Edits to a Three-Helix Minibinder against a DUF6538 Domain-Containing Protein

The target is the DUF6538 domain-containing protein from Paracoccaceae.

Target sequence: MKPILRGTTYHLRKRVPQRYRPVEPRDTVWISLHTDSEKVAKAKAPAAWSELVEAWEAKLFGKEADAEQFFEAAK

Starting design of the binder: MKFSKKMSSNEIGDLAESEFYKHMANGGSAKEFQKLFDRDFLAVHPDLKGKDADPELVFQYEDMSDFIAENQ

Predicted starting complex, target first:
Amino acid sequence: MKPILRGTTYHLRKRVPQRYRPVEPRDTVWISLHTDSEKVAKAKAPAAWSELVEAWEAKLFGKEADAEQFFEAAK
Amino acid sequence: MKFSKKMSSNEIGDLAESEFYKHMANGGSAKEFQKLFDRDFLAVHPDLKGKDADPELVFQYEDMSDFIAENQ
Repeated sequence: MKPILRGTTYHLRKRVPQRYRPVEPRDTVWISLHTDSEKVAKAKAPAAWSELVEAWEAKLFGKEADAEQFFEAAK
Repeated sequence: MKFSKKMSSNEIGDLAESEFYKHMANGGSAKEFQKLFDRDFLAVHPDLKGKDADPELVFQYEDMSDFIAENQ
């Protein structure tokens, strides 16, 4: 995972995996690593990506729960 | 897997993602899939190496390599 310098701050550029497209309207995302050090950015990158993936997973779980509530209400 | 020079990053990613999961479901390894991806991607984009490689092609390659490593 290779950080990219944008101005003075390193970022990750990531393609959105197919699984998360129902909850992520963008095709690619830029994730700030909040550092001007490439070494620090490389160290932070795995956790930053994991946090975003966890947020997408939580949104998918919430959509499933909402769909279940809808089916129950329609009975 | 069949790439073309016209495919966008999403089209490349979608095809390769689908093929990766089939490969893993058939008992293949991530390391084997990386070699297949490299073979097929470089067949259409042999100019990926070098100082003046299209930054978008470099992105497509590195993104998929990361995906393979992350999902083994």

Every structure described here, and every stated effect on binding, comes from computer prediction and not from a laboratory measurement.

1. The substitution set E32A/S65N is predicted to outperform the starting design, which serves as the first working design. Glu32 lies in the binder's second helix and Ser65 in its third. Neither has a steady contact with the target, and neither replacement, Ala32 or Asn65, acquires one. The modelled change appears elsewhere: the binder's Asp14, already paired with the target's Arg21, also forms a salt bridge with the target's Arg15. That extra charge pairing may contribute to the gain, although the contacts do not show how the edits bring it about. Both edits are carried forward.

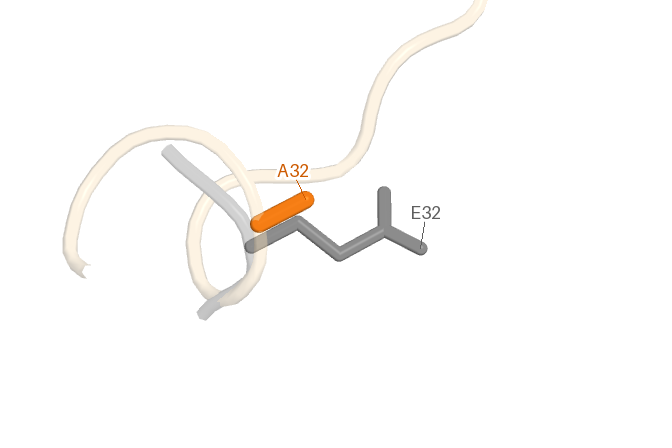
Close-up of E32A, with the old side chain in gray and the new one in orange; no target residue, which would be blue, is close enough to be drawn. Throughout, dashed lines are the polar contacts of just the one model drawn; the text counts only contacts that most of the models share.

2. In the S18G/M64D variant, the predicted bond with the target is far weaker than in the working design. Ser18, in the binder's first helix, hydrogen-bonds to the target's Gln18, while Met64, in the third helix, only grazes the target's Arg15. With both edits in place, the model no longer settles on a credible placement of the binder, so no new contacts can be read. Glycine has no side chain with which to replace the serine's hydrogen bond, which may be part of the loss, but the two edits cannot be separated. The working design stays as it was.

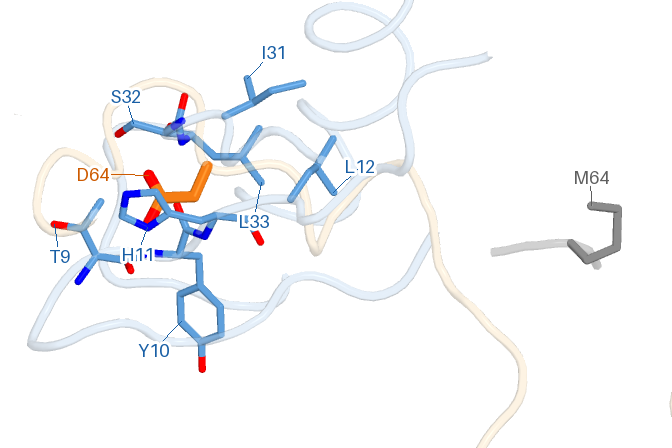
Close-up of M64D, with the variant laid onto the earlier design's pose, showing target residues Thr9, Tyr10, His11, Leu12, Ile31, Ser32 and Leu33.

3. Set against the working design, the Q60V variant is predicted to be the stronger binder. Gln60 sits in the binder's third helix, where it makes only marginal contact with the target's Arg15, and Val60 makes no steady contact at all. Two contacts from the first helix also disappear: the hydrogen bond from the binder's Asn10 to the target's Asp27, and the packing of the binder's Asp14 against the target's Gln18. The contacts therefore do not explain the improvement. The edit joins the working design.

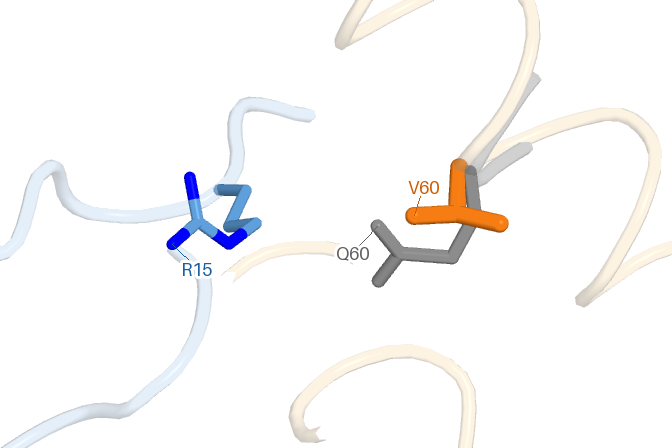
Close-up of Q60V, showing target residue Arg15.

4. The E17Q/E70R variant of the binder is predicted to lose a great deal of affinity. In the first helix, Glu17 forms a salt bridge with the target's Arg15, packs on Pro17 and Gln18 of the target, and hydrogen-bonds to the backbone of that Gln18. Gln17 keeps the hydrogen bond and the packing on Gln18, but not the other contacts. In the third helix, Glu70 pairs with the target's Lys14 and hydrogen-bonds to its Trp49, whereas Arg70 only packs on Trp49. The likely cause is charge: one edit removes a negative group from a basic surface and the other adds a positive one. Their shares cannot be told apart, and neither is kept.

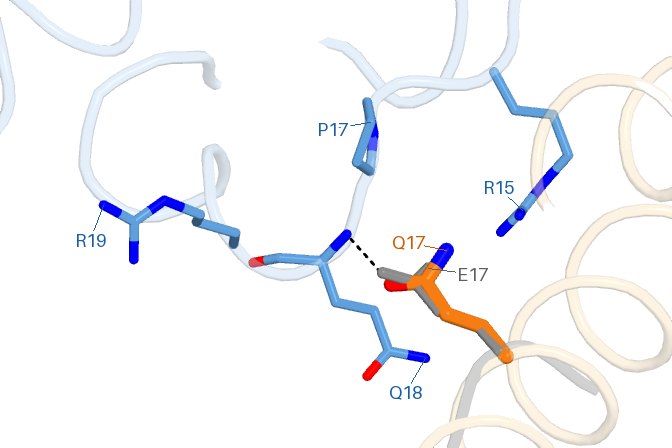
Close-up of E17Q, showing target residues Arg15, Pro17, Gln18 and Arg19.

5. Carrying F59Y, the binder is predicted to bind far worse than the working design. Phe59, in the third helix, packs across four target residues: Arg13, Lys14, Arg15 and Thr28. Tyr59 packs only on Arg13, though it gains a hydrogen bond to the backbone of Arg15. The neighboring Asp63 of the binder loses its own hydrogen bond to that backbone. A plausible reading is that one new polar contact does not repay the lost packing. The working design keeps Phe59.

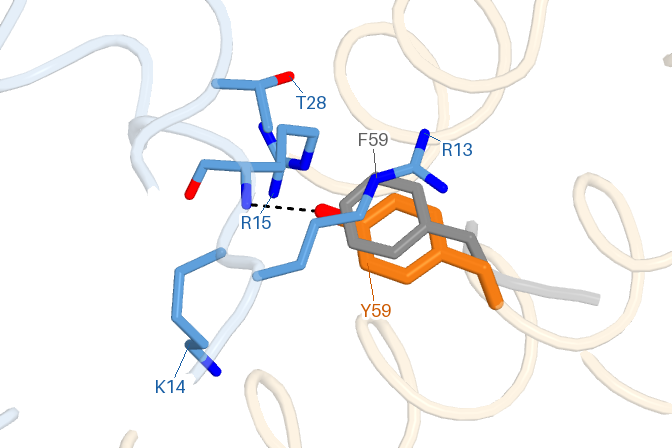
Close-up of F59Y, showing target residues Arg13, Lys14, Arg15 and Thr28.

6. The substitution set F37W/M64F is predicted to outperform the working design. Phe37 belongs to the binder's second helix and has no steady contact with the target, and the same holds for Trp37. In the third helix, Phe64 touches the target's Arg15 as lightly as Met64 did. Both edits exchange one largely hydrophobic side chain for another, but the interface contacts give no reason for the gain, nor do they show which edit matters more. Both enter the working design.

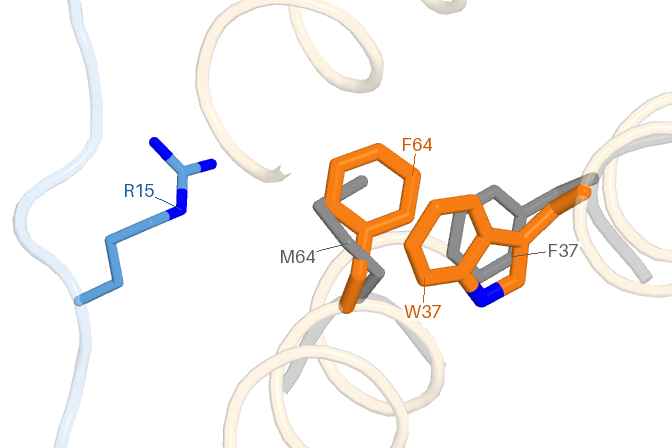
Close-up of M64F and F37W, showing target residue Arg15.

7. In the F59W variant, the predicted bond with the target is about as strong as in the working design. Trp59 retains all the packing of Phe59, on Arg13, Lys14, Arg15 and Thr28 of the target, and adds a hydrogen bond to the backbone of Arg13. The binder's Asp63 meanwhile loses its hydrogen bond to the backbone of Arg15. Unlike tyrosine, tryptophan preserves the broad aromatic contact here, which probably accounts for the level result. With no predicted advantage, the edit is not carried forward.

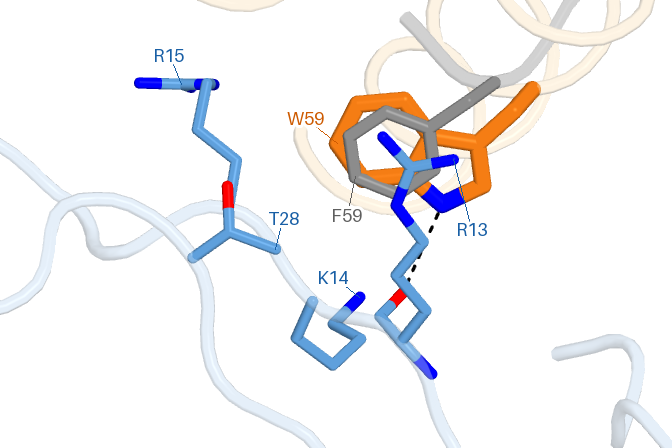
Close-up of F59W, showing target residues Arg13, Lys14, Arg15 and Thr28.

8. Set against the working design, the E62Q variant is predicted to be equivalent. Glu62, in the third helix, has only slight contact with the target's Lys2, and Gln62 has no steady contact. The edit removes a negative charge, but one that forms no salt bridge in the model, so little seems to be lost with it. The working design retains Glu62.

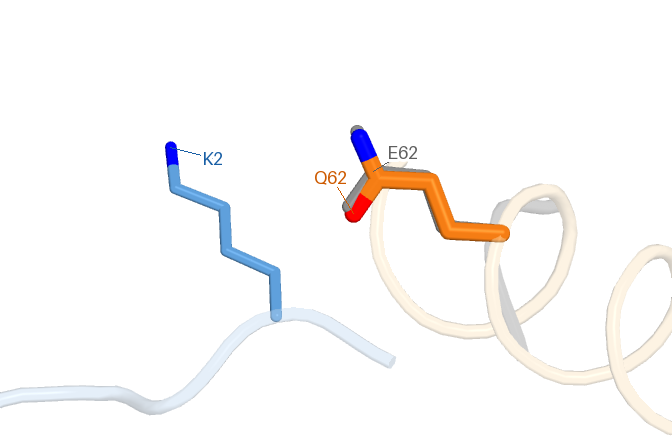
Close-up of E62Q, showing target residue Lys2.

9. The Y21W/E56Q variant of the binder is predicted to lose affinity. Tyr21, near the end of the first helix, makes a slight contact with the target's Gln18 that Trp21 does not keep. Glu56, in the third helix, forms a salt bridge with the target's Arg13, which Gln56 replaces with a hydrogen bond. An uncharged partner probably holds an arginine less well than an acid does, though the change at position 21 may also contribute. Neither edit is adopted.

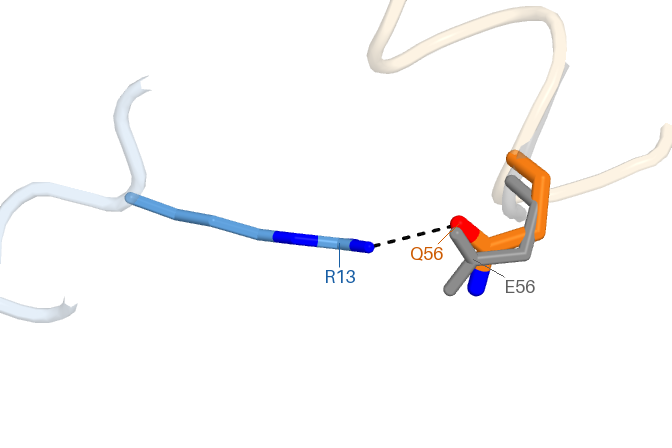
Close-up of E56Q, showing target residue Arg13.

10. Carrying N10H/E70Q, the binder is predicted to bind much like the working design. In the first helix, His10 packs on the target's Asp27 just as Asn10 does. In the third, Gln70 keeps the hydrogen bond to the target's Trp49 but gives up the salt bridge with its Lys14. The binder's Asp14 also shifts, losing its salt bridge with the target's Arg15 and gaining a hydrogen bond to its Gln18. The hydrogen bonds kept and gained may offset the lost charge pairs. The working design is unchanged.

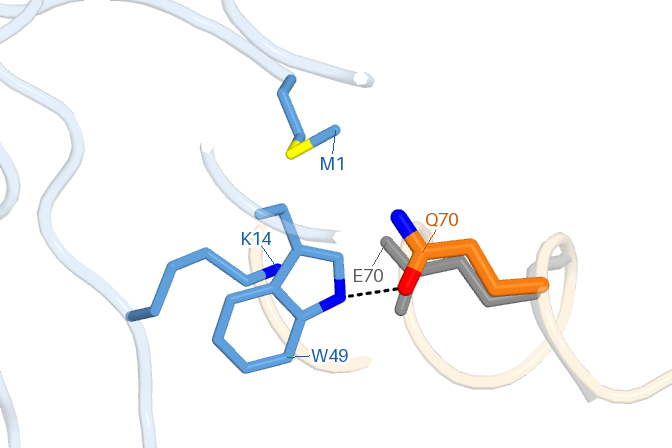
Close-up of E70Q, showing target residues Met1, Lys14 and Trp49.

11. The substitution set F59L/D66V is predicted to underperform the working design by a wide margin. Leu59 replaces the broad packing of Phe59 with slight contact to Ile4 and Arg13 of the target. Asp66, also in the third helix, lies at the edge of contact with the target's Met1 and Lys14, and Val66 has no steady contact. The binder's Glu70 loses its salt bridge with Lys14 as well. Leucine is smaller than phenylalanine and not aromatic, which fits the lost packing, but the loss of an acid at position 66 may also count. Both edits are dropped.

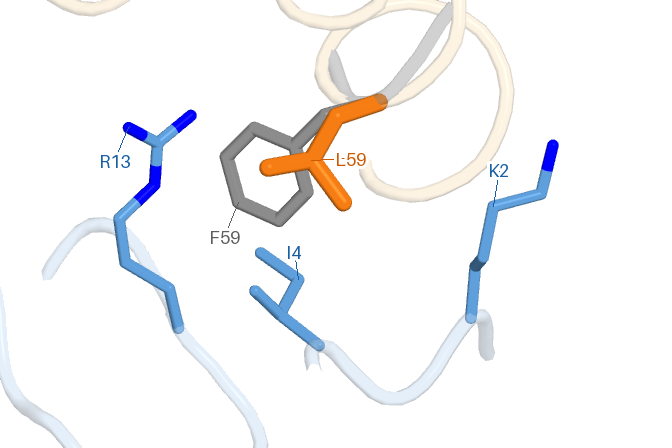
Close-up of F59L, with the old binder laid onto the new pose, showing target residues Lys2, Ile4 and Arg13.

12. In the D14S/F64Y variant, the predicted bond with the target is far weaker than in the working design. Asp14, in the first helix, forms salt bridges with the target's Arg15 and Arg21, and its backbone hydrogen-bonds to the target's Gln18. Ser14 retains only a hydrogen bond to Arg15. At position 64, in the third helix, tyrosine grazes Arg15 no more firmly than phenylalanine does. Losing a negative charge between two arginines is the likelier cause, though the edits were not tested apart. The working design keeps Asp14 and Phe64.

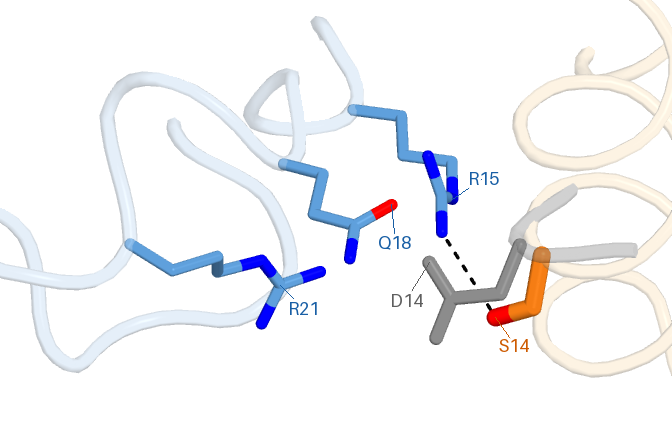
Close-up of D14S, showing target residues Arg15, Gln18 and Arg21.

13. Set against the working design, the F67W variant is predicted to be far weaker. Phe67, in the third helix, packs on the target's Pro17, and Trp67 does so too. Around it, the binder's Glu70 loses its salt bridge with the target's Lys14, while Asn10 gains a hydrogen bond to the target's Arg21 and Asp14 packs on its Gln18. The larger tryptophan may be too bulky for this spot, but the listed contacts do not account for so large a drop. Phe67 remains.

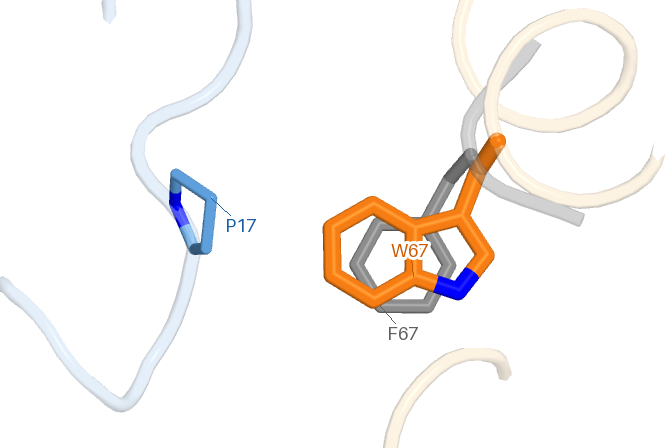
Close-up of F67W, showing target residue Pro17.

14. The F59Y variant of the binder is again predicted to lose affinity, now in a working design that includes Trp37 and Phe64, though the drop is less severe than before. Tyr59 hydrogen-bonds to the backbone of the target's Arg13 and Arg15 but packs only on Arg13. The binder's Asn10 moves from the target's Asp27 to its Arg15 and Thr28, and Asp63 loses its hydrogen bond to the Arg15 backbone. As in the earlier test, the added polar contacts seem not to make up for the narrower packing. The edit is not carried forward.

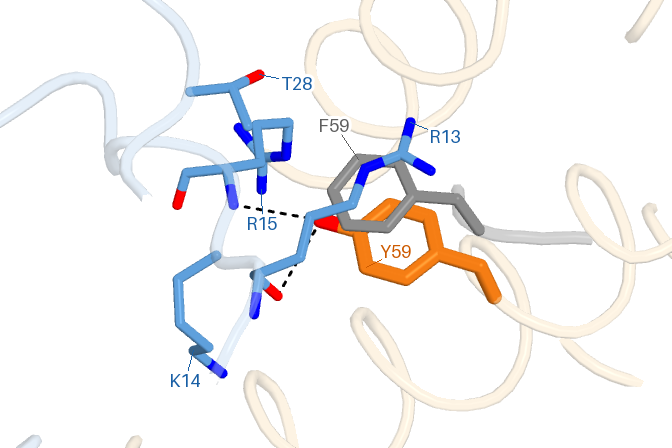
Close-up of F59Y in the later working design, showing target residues Arg13, Lys14, Arg15 and Thr28.

15. Carrying F59W/D66K, the binder is predicted to bind worse than the working design. Trp59 again packs on Arg13, Lys14, Arg15 and Thr28 of the target and hydrogen-bonds to the backbone of Arg13. Lys66 packs on the target's Met1, but the binder's Glu70 loses its salt bridge with the target's Lys14. Because F59W alone comes out level in this same working design, suspicion falls on D66K, perhaps because it places a positive charge near Lys14. Neither edit is kept.

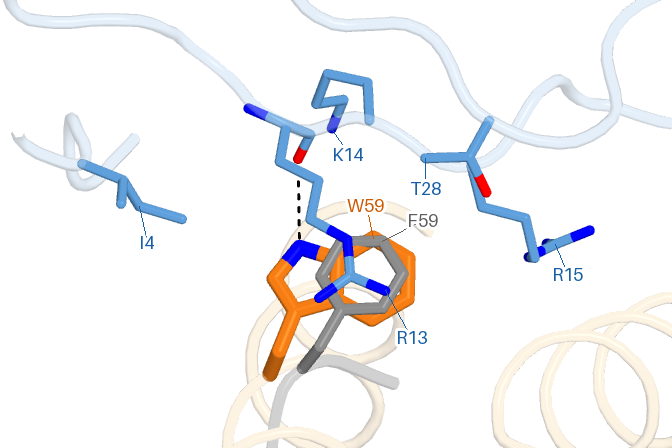
Close-up of F59W from the variant that also carries D66K, showing target residues Ile4, Arg13, Lys14, Arg15 and Thr28.

16. The substitution F67I is predicted to underperform the working design. Ile67 has no steady contact with the target, so the packing of Phe67 on Pro17 is gone. The binder's Glu70 also loses both its salt bridge with the target's Lys14 and its hydrogen bond to Trp49. New contacts from the binder's Asp14 and Glu17 to the target's Gln18 do not restore the predicted strength. The smaller, non-aromatic side chain probably fails to reach or cover the proline as phenylalanine does. Phe67 is retained.

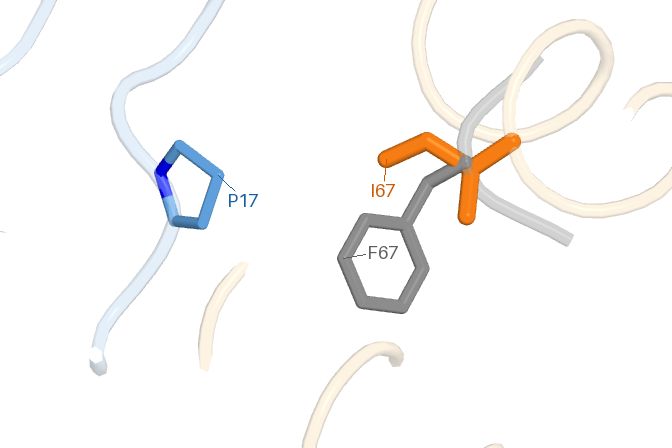
Close-up of F67I, showing target residue Pro17.

17. In the E17P/E62Q variant, the predicted bond with the target is far weaker than in the working design. Glu17 contributes a salt bridge with the target's Arg15, packing on Pro17 and Gln18, and a hydrogen bond to the Gln18 backbone. With the edits in place, the model finds no trustworthy placement, so none of these contacts can be assumed to survive. E62Q alone is predicted to be neutral, which points to E17P. Proline commonly disrupts helices, and it also lacks the acid's charge. The working design is unchanged.

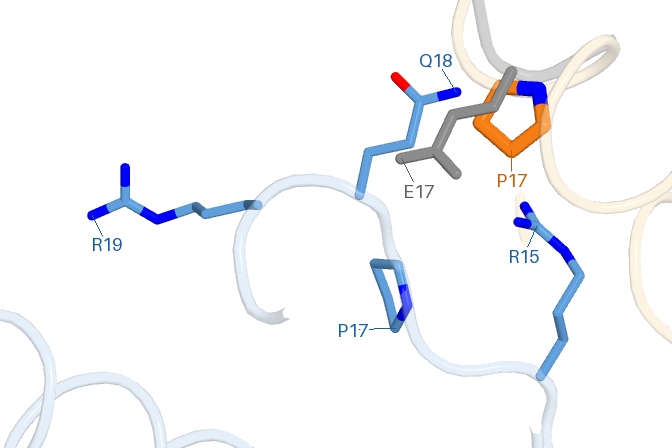
Close-up of E17P, with the variant laid onto the earlier design's pose, showing target residues Arg15, Pro17, Gln18 and Arg19.

The best design overall is therefore the starting sequence with E32A, S65N, Q60V, F37W and M64F, and it is predicted to bind far better than the start.

Best design: MKFSKKMSSNEIGDLAESEFYKHMANGGSAKAFQKLWDRDFLAVHPDLKGKDADPELVFVYEDFNDFIAENQ

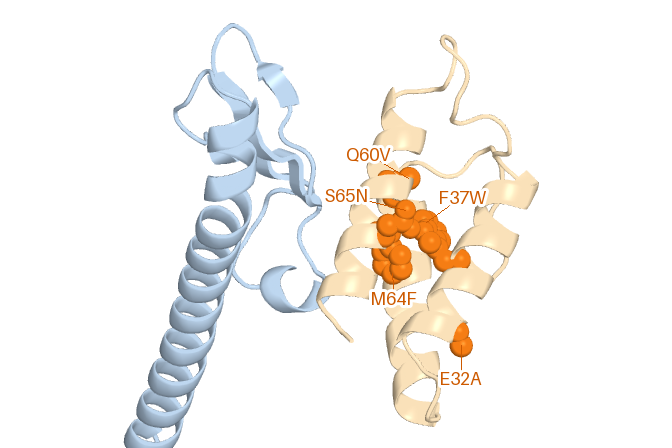
The whole complex of the best design, with the target in pale blue, the binder in pale orange, and the side chains that differ from the start as orange spheres.

What this target wants from a binder, as far as the predictions show, is acids facing its basic residues and aromatic side chains packed between them. In the first helix, the model favors aspartate at position 14, facing the target's Arg15 and Arg21, and glutamate at position 17, facing Arg15 and Gln18. Every variant that changes either residue is predicted to fare far worse, though always with a second edit present. Ser18 hydrogen-bonds to the target's Gln18, but its value was never isolated. Asn10 rests on the target's Asp27, and histidine appears tolerable there.

In the third helix, position 59 favors a broad aromatic side chain over Arg13, Lys14, Arg15 and Thr28. Phenylalanine and tryptophan are predicted to serve equally well; tyrosine falls short twice, as does leucine in a paired edit. Position 67 favors phenylalanine against Pro17, with both tryptophan and isoleucine predicted to be worse. Glutamate at position 56 suits Arg13, although its replacement was tested only alongside another edit. Asp63, never varied, reaches Lys14 and the backbone of Arg15. At position 70, glutamine appears acceptable beside Lys14 and Trp49, while arginine appears only in a variant that fares far worse.

The predictions advise against removing the acids at positions 14 and 17, placing proline in the first helix at position 17, or adding positive charge near Lys14. They also caution against judging an edit by its new contacts alone: tyrosine at position 59 gains hydrogen bonds and still loses predicted strength. Conversely, all five edits in the best design lie at positions with little or no contact with the target, and the reason for their predicted benefit remains open.